# Mutating a nanobody against a PemK/MazF toxin

The starting design was a nanobody modelled against a Pseudomonas type II toxin-antitoxin system toxin of the PemK/MazF family.

Target: MAKRFIPLPAPGDIVWCKFPETVGTPGPKRRPCLILGVFDDDHRVRVCYGTSRKTGPEEIFSGEFVMDPQDDGFEISGLGPRTKFDLNNTFDLPFTDRWFHPHRATTLPVPPPKMGTLHPSFMQAIRKALGRE

Starting nanobody: QVQLVESGGGLVQAGGSLRLSCVVSGSIFVNFVMGWYRQAPGKQRELVAAISSTGDTHYVDSVKGRFTISKDNAKKTVYLQMNSLKPEDTADYFCNLMLGWFDDDEVWGQGTQVTVSS

Predicted structure:
Amino acid sequence: MAKRFIPLPAPGDIVWCKFPETVGTPGPKRRPCLILGVFDDDHRVRVCYGTSRKTGPEEIFSGEFVMDPQDDGFEISGLGPRTKFDLNNTFDLPFTDRWFHPHRATTLPVPPPKMGTLHPSFMQAIRKALGRE
Amino acid sequence: QVQLVESGGGLVQAGGSLRLSCVVSGSIFVNFVMGWYRQAPGKQRELVAAISSTGDTHYVDSVKGRFTISKDNAKKTVYLQMNSLKPEDTADYFCNLMLGWFDDDEVWGQGTQVTVSS
Repeated sequence: MAKRFIPLPAPGDIVWCKFPETVGTPGPKRRPCLILGVFDDDHRVRVCYGTSRKTGPEEIFSGEFVMDPQDDGFEISGLGPRTKFDLNNTFDLPFTDRWFHPHRATTLPVPPPKMGTLHPSFMQAIRKALGRE
Repeated sequence: QVQLVESGGGLVQAGGSLRLSCVVSGSIFVNFVMGWYRQAPGKQRELVAAISSTGDTHYVDSVKGRFTISKDNAKKTVYLQMNSLKPEDTADYFCNLMLGWFDDDEVWGQGTQVTVSS
């Protein structure tokens, strides 16, 4: 069946994901997704939707936060453009090549789907988007 | 189950230093994002400093250059070195673990009081 990526990522990692548009089917586009949780026992992760579209200030709604190239700590994310993450739009997915895509800018023999990680400077934005102020 | 126990608080003169410790206990297989928060009487709890699983750090502007967050993975301990303390730093200081979506994956310690006298 699908091949597992090893090792599992950590919460806060940003990965190339075939984010579903319909339940049970890998999405047609690869998207940057934020790892929200890791489930060791069954090799699954919880991811949320990321997009570079509709990222203007008036287009950011409840449960969403933005990472911008001008923000301190953006450079470790592996993102290029200003990107919005929607914490209300999530899936629990097997961490396999069915649902995730290798990030080609790596020297590893089997490149992982990880493109970067969330800098802790964004921790307050995440907490606000989660309603944990 | 994960538990956090803070220590190192106390009474100190303005300009002094304290080192807070947060000992993590329980079964943990995945590195965590750790933070120090503080709460003064009548105020909301606010972030002070955070450290990622990869060692990246963040500080709020009011403590930059004075406070340093660090961790010792062998001792499962996160530290907050507080130098050049000011009376406005007086608060209860709380250690926090945050694991994304899962509310029960966010863990708080009981807090340790820091009082800075003028």

Residues are numbered sequentially along each chain, without an antibody scheme. All structures and outcomes here were computed, and none was tested experimentally.

The binder lay along the target's 120–130 helix. Its CDR2 met target His119, Pro120 and Ser121, while binder Val33, Tyr37 and Met98 packed on target Met123. In CDR3, Trp101 and Phe102 reached the target's Leu36 region, and acidic side chains paired with target Arg127 and Arg132. Each variant was built on the incumbent, the best design so far.

## Leu99Val/Phe102Tyr

Binder Leu99 grazed target Pro11. Phe102 packed on target Gly37, Phe39 and Arg46, and its backbone hydrogen-bonded to Arg132. Computationally, the variant bound comparably to the incumbent, which stayed. It had no reliable pose, so the tie said little about either side chain.

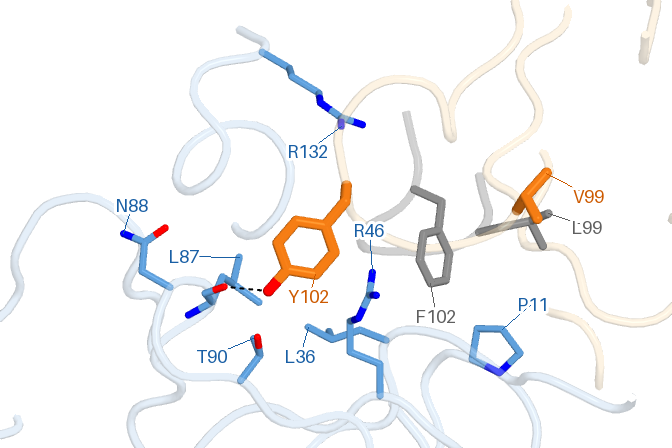
Leu99Val/Phe102Tyr near target Pro11, Leu36 and Arg46, with old side chains gray, new ones orange and target residues blue. Here and below, any dashes link polar atoms that lie close in one sampled model; only those that persist from model to model count as bonds in the text.

## Gly100Ala

Binder Gly100 lightly touched target Leu36. The predicted effect of alanine was neutral, and it was not kept. Ala100 found no steady partner. Binder Phe32 and Leu99 gained packing on target Pro11, perhaps offsetting the bonds that Phe102 and Asp103 lost with target Arg132.

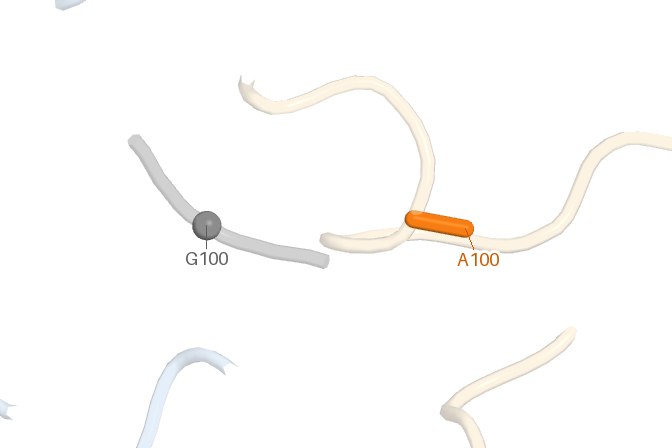
Gly100Ala, with no target residue near enough to draw.

## Glu106Asp

Binder Glu106 formed salt bridges with target Arg127 and Arg132. Introducing aspartate improved the predicted affinity, making this the incumbent. Asp106 kept both bridges and added packing on Arg132. Binder Asn96 replaced Tyr37 in hydrogen-bonding to target Arg127, while Phe102 and Asp103 lost their bonds to Arg132. The shorter acid may have suited this particular loop arrangement.

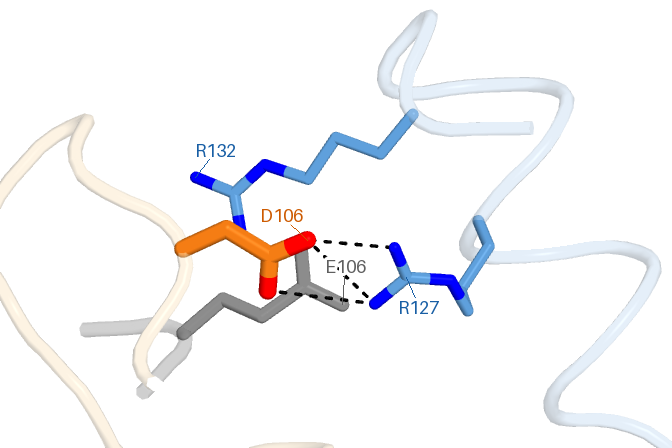
Glu106Asp beside target Arg127 and Arg132.

## Phe32Tyr/Met98Val/Asp104Gly

Binder Phe32 had no steady contact, Met98 packed on target Met123, and Asp104's backbone hydrogen-bonded to target Arg132. The predicted verdict was impairment, and the variant was dropped. Yet Tyr32 reached target Pro11, Val98 packed on Met123 and Arg127, and Gly104 kept the backbone bond. These contacts did not explain the decline.

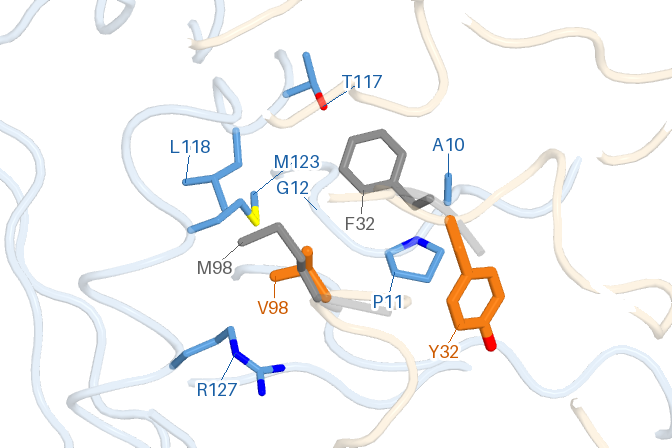
Phe32Tyr and Met98Val near target Pro11, Met123 and Arg127.

## Phe32Tyr/His58Leu

Binder Phe32 still lacked a steady partner, while His58 packed on target Pro120 and Ser121. Computationally, this pair bound far less favorably than the incumbent and was discarded. No dependable pose emerged. Tyr32 had now appeared in two setbacks, but never alone, so the blame could not be assigned.

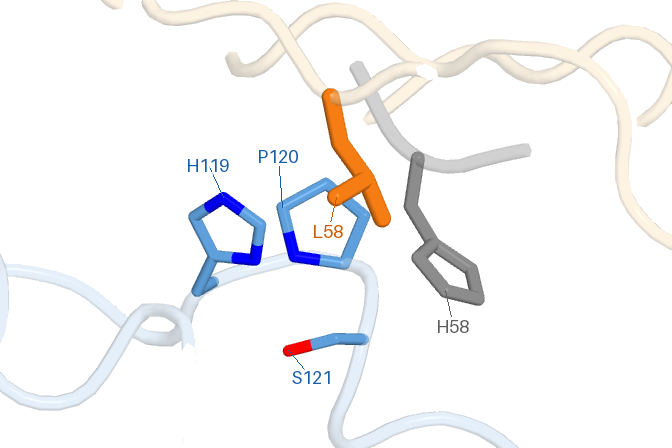
His58Leu beside target His119, Pro120 and Ser121.

## Thr57Ile/Asp104Gly

Binder Thr57 brushed target His119 and Pro120, and Asp104 held target Arg132 through its backbone. The predicted effect was an improvement, and both mutations were carried forward. Ile57 remained peripheral, and Gly104 kept the bond, which needs no side chain. Isoleucine's preference for extended backbones or glycine's flexibility may have helped, but no new contact explained the gain.

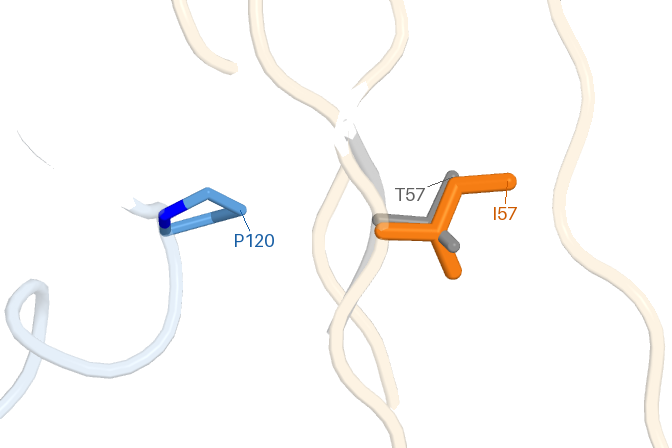
Thr57Ile beside target Pro120.

## Asp105Gln

Binder Asp105 made only glancing contact with target Arg132. With glutamine, predicted affinity was conserved, and the incumbent stayed. Gln105 was just as marginal, suggesting that this charge contributed little despite the nearby arginine.

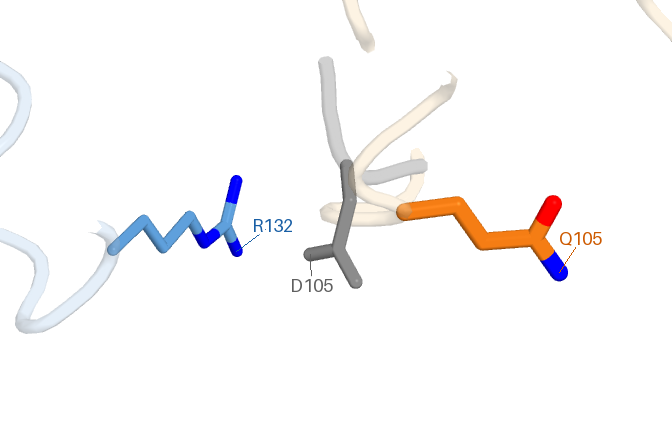
Asp105Gln beside target Arg132.

## Ser52Tyr

Binder Ser52 packed on target Pro120. The predicted verdict for tyrosine was severe impairment, and it was rejected. The model could not place the binder with confidence. Serine fits where two surfaces approach closely, and an aromatic ring probably had no room against the start of the helix.

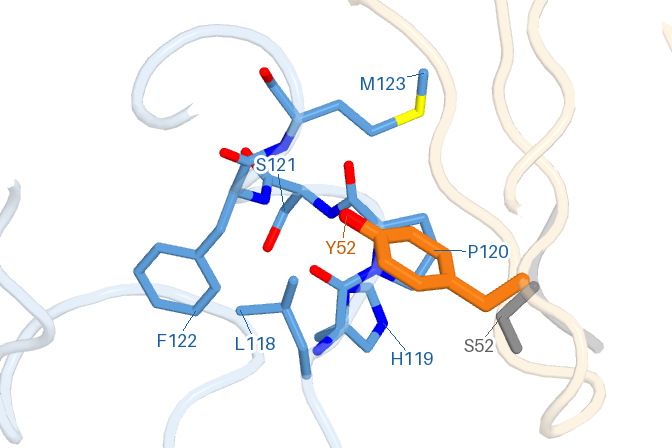
Ser52Tyr laid onto the incumbent's pose, near target His119, Pro120 and Met123.

## Ser52Asp/Met98Leu

Binder Ser52 rested on target Pro120, and Met98 now packed on target Met123, Ile126 and Arg127. Computationally, the variant bound much worse than the incumbent and was dropped. Its pose was uncertain. Burying a charge against proline could be costly, as could replacing flexible methionine with branched leucine, but the two effects were not separated.

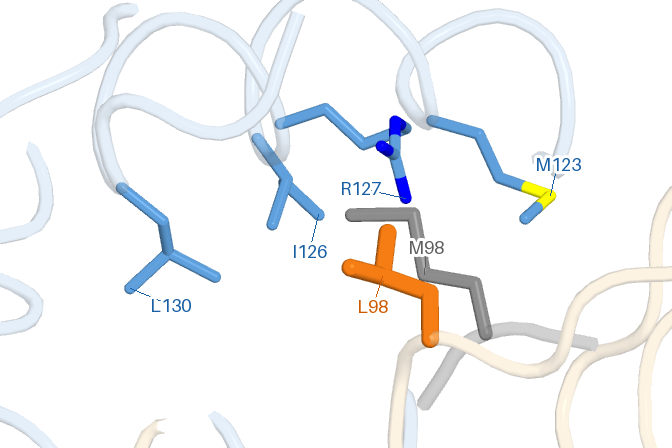
Met98Leu among target Met123, Ile126, Arg127 and Leu130.

## Gly35Glu/Asp106Leu

Binder Gly35 had no steady contact, while Asp106 bridged target Arg127 and Arg132. The effect on predicted binding was a large reduction, so neither mutation was kept. There was no trustworthy pose. Leucine cannot form salt bridges, and glutamate added bulk and charge where there had been no side chain; either might have sufficed.

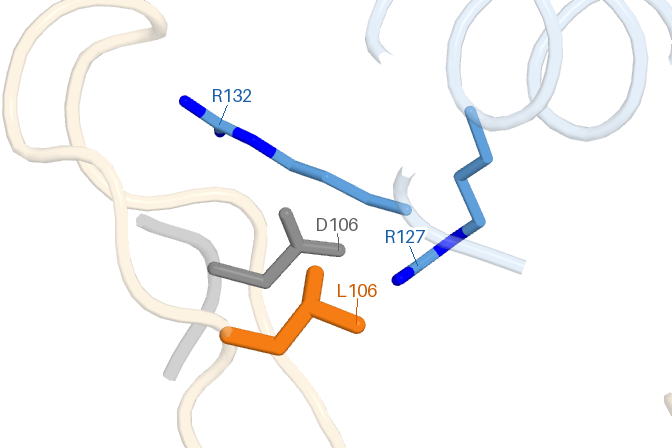
Asp106Leu beside target Arg127 and Arg132.

## Gly35Tyr

Here binder Gly35, which had no steady partner, was mutated alone. Tyrosine badly compromised the predicted affinity, and the incumbent stayed. No convincing pose was found. Glycine probably left space for the target helix or neighboring binder side chains, so a residue without contacts can still matter.

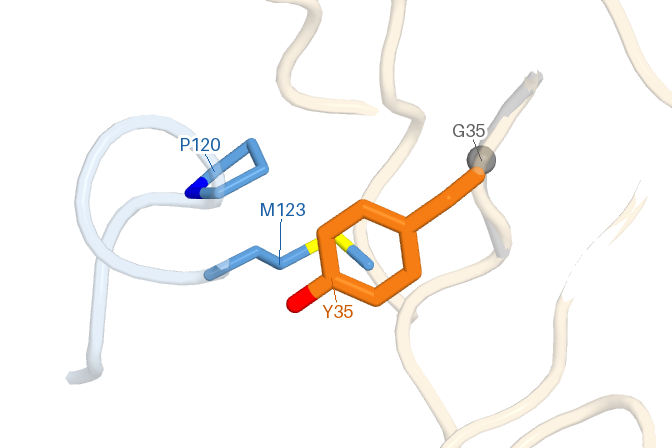
Gly35Tyr laid onto the incumbent's pose, near target Pro120 and Met123.

## Leu99Tyr/Asp106Trp

Binder Leu99 packed on target Leu118, and Asp106 paired with target Arg127 and Arg132. The predicted verdict was heavy impairment, and the pair was discarded. The pose was again unreliable. Losing the acid was a plausible cause, although two large rings might also have crowded the interface.

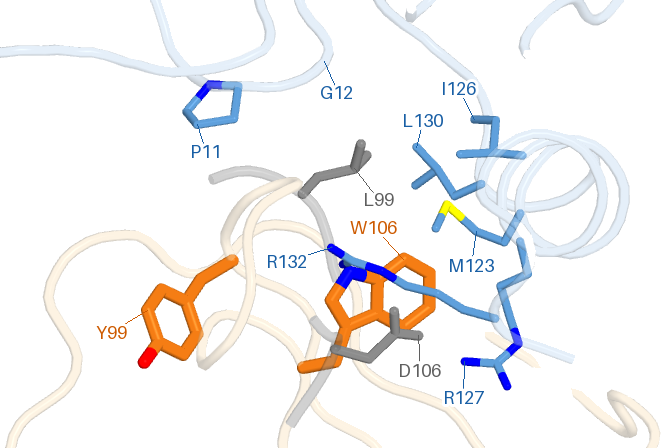
Leu99Tyr/Asp106Trp near target Pro11, Arg127 and Arg132.

## His58Ile/Asp105Glu/Asp106Glu

Binder His58 packed on target Pro120 and Ser121, Asp105 grazed Arg132, and Asp106 bridged both arginines. Computationally, the variant compared favorably with the incumbent and replaced it. Ile58 added contact with target Asp72, while Glu105 stayed marginal. Glu106 packed on both arginines but bridged only Arg127, and binder Phe102 gained target Leu87 and Leu118. Better nonpolar packing may have helped, though no single mutation could be credited.

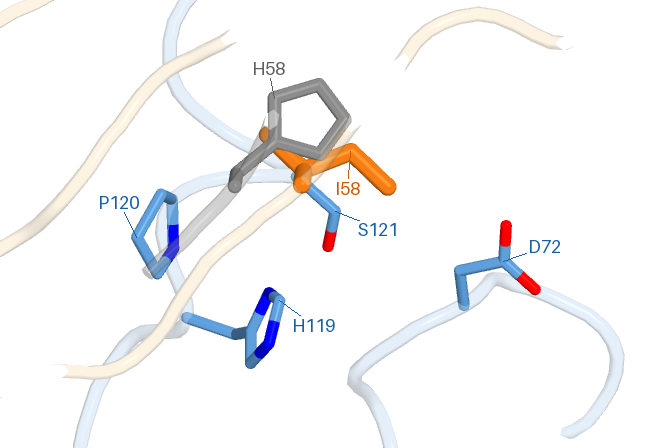
His58Ile near target Asp72, His119, Pro120 and Ser121.

## Gly35Leu/Ser52Asp

Binder Gly35 now lightly touched target Met123, and Ser52 packed on Pro120. The predicted effect was a steep reduction, and the variant was rejected. It yielded no credible pose. Both mutations enlarged small residues facing the helix, consistent with the crowding inferred earlier.

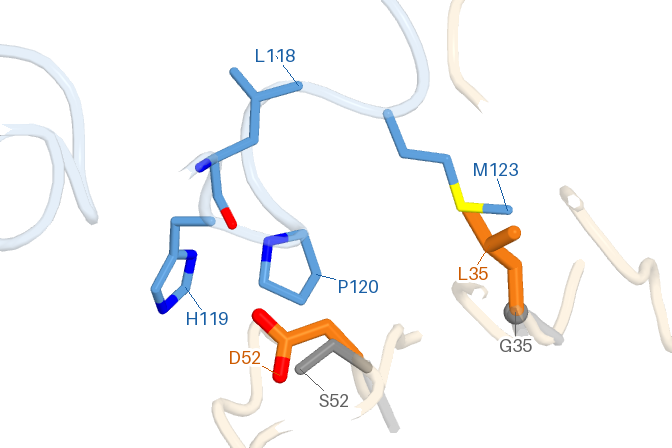
Gly35Leu/Ser52Asp laid onto the incumbent's pose, near target Pro120 and Met123.

## Glu106Asp alongside Ile58 and Glu105

Binder Glu106 packed on target Arg127 and Arg132 and bridged Arg127. Introducing aspartate sharply compromised the predicted affinity, so glutamate stayed. Asp106 bridged both arginines, but the pose shifted. Binder Leu47 lost target Gln124, Ile57 lost a backbone bond to target His119, and Ile58 lost target Asp72, despite gains near target Pro11. The same mutation had helped earlier, so the preferred length apparently depended on the surrounding sequence.

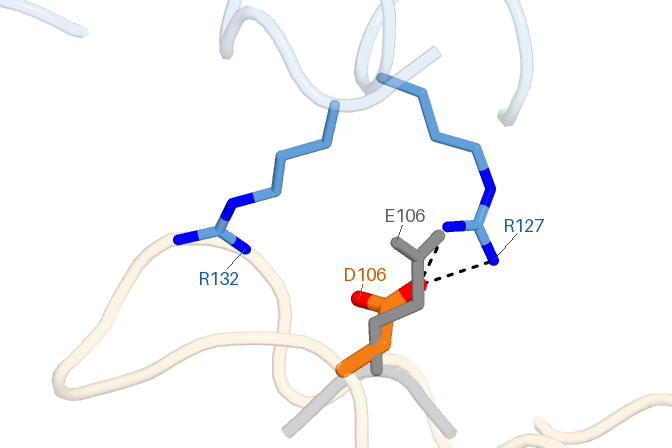
Glu106Asp beside target Arg127 and Arg132.

## Ile58His

Binder Ile58 packed on target Asp72, Pro120 and Ser121. The predicted verdict for histidine was improvement, and it became the incumbent. His58 kept Pro120 and Ser121 but released Asp72. Binder Tyr37 gained packing on target Met123, and Leu47 a backbone hydrogen bond to target Gln124. The flat, polar ring may have seated the helix better, suggesting that the earlier triple mutant had gained despite Ile58.

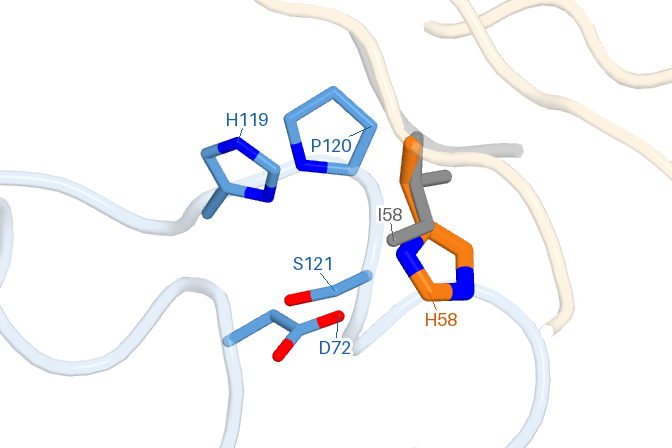
Ile58His near target Asp72, His119, Pro120 and Ser121.

## The resulting design

The Ile58His variant was the best overall: QVQLVESGGGLVQAGGSLRLSCVVSGSIFVNFVMGWYRQAPGKQRELVAAISSTGDIHYVDSVKGRFTISKDNAKKTVYLQMNSLKPEDTADYFCNLMLGWFDGEEVWGQGTQVTVSS

It differed from the start by Thr57Ile/Asp104Gly/Asp105Glu. Its predicted binding was far better, and its modelled interface was moderately confident.

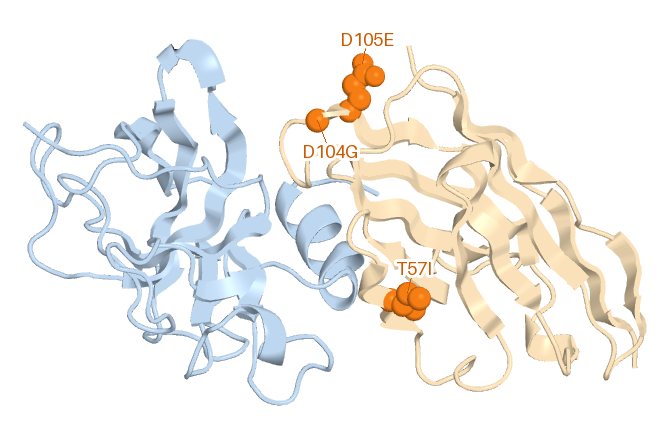
The final complex, with target pale blue, binder pale orange and side chains that differ from the start as orange spheres.

## What this target wants

The predictions favored a close fit along the target helix. Binder Val33, Tyr37, Asn96 and Met98 surrounded target Met123, while Ser52, Asp56 and His58 covered Pro120. Binder Trp101 packed between target Gly12 and the helix, and Phe102 met target Leu34, Leu36, Leu87, Leu118 and Ile126. Large nonpolar side chains suited these last two sites, though neither was tested alone.

Binder position 106 favored an acid facing target Arg127 and Arg132, with glutamate preferred in the later background. Histidine did better than isoleucine at 58. Ile57 and Gly104 helped as a pair, and position 105 tolerated a neutral residue.

The predictions argued against enlarging binder Gly35 or Ser52. Variants that removed the acid at 106 or replaced Met98 also fared worse, although each carried other mutations.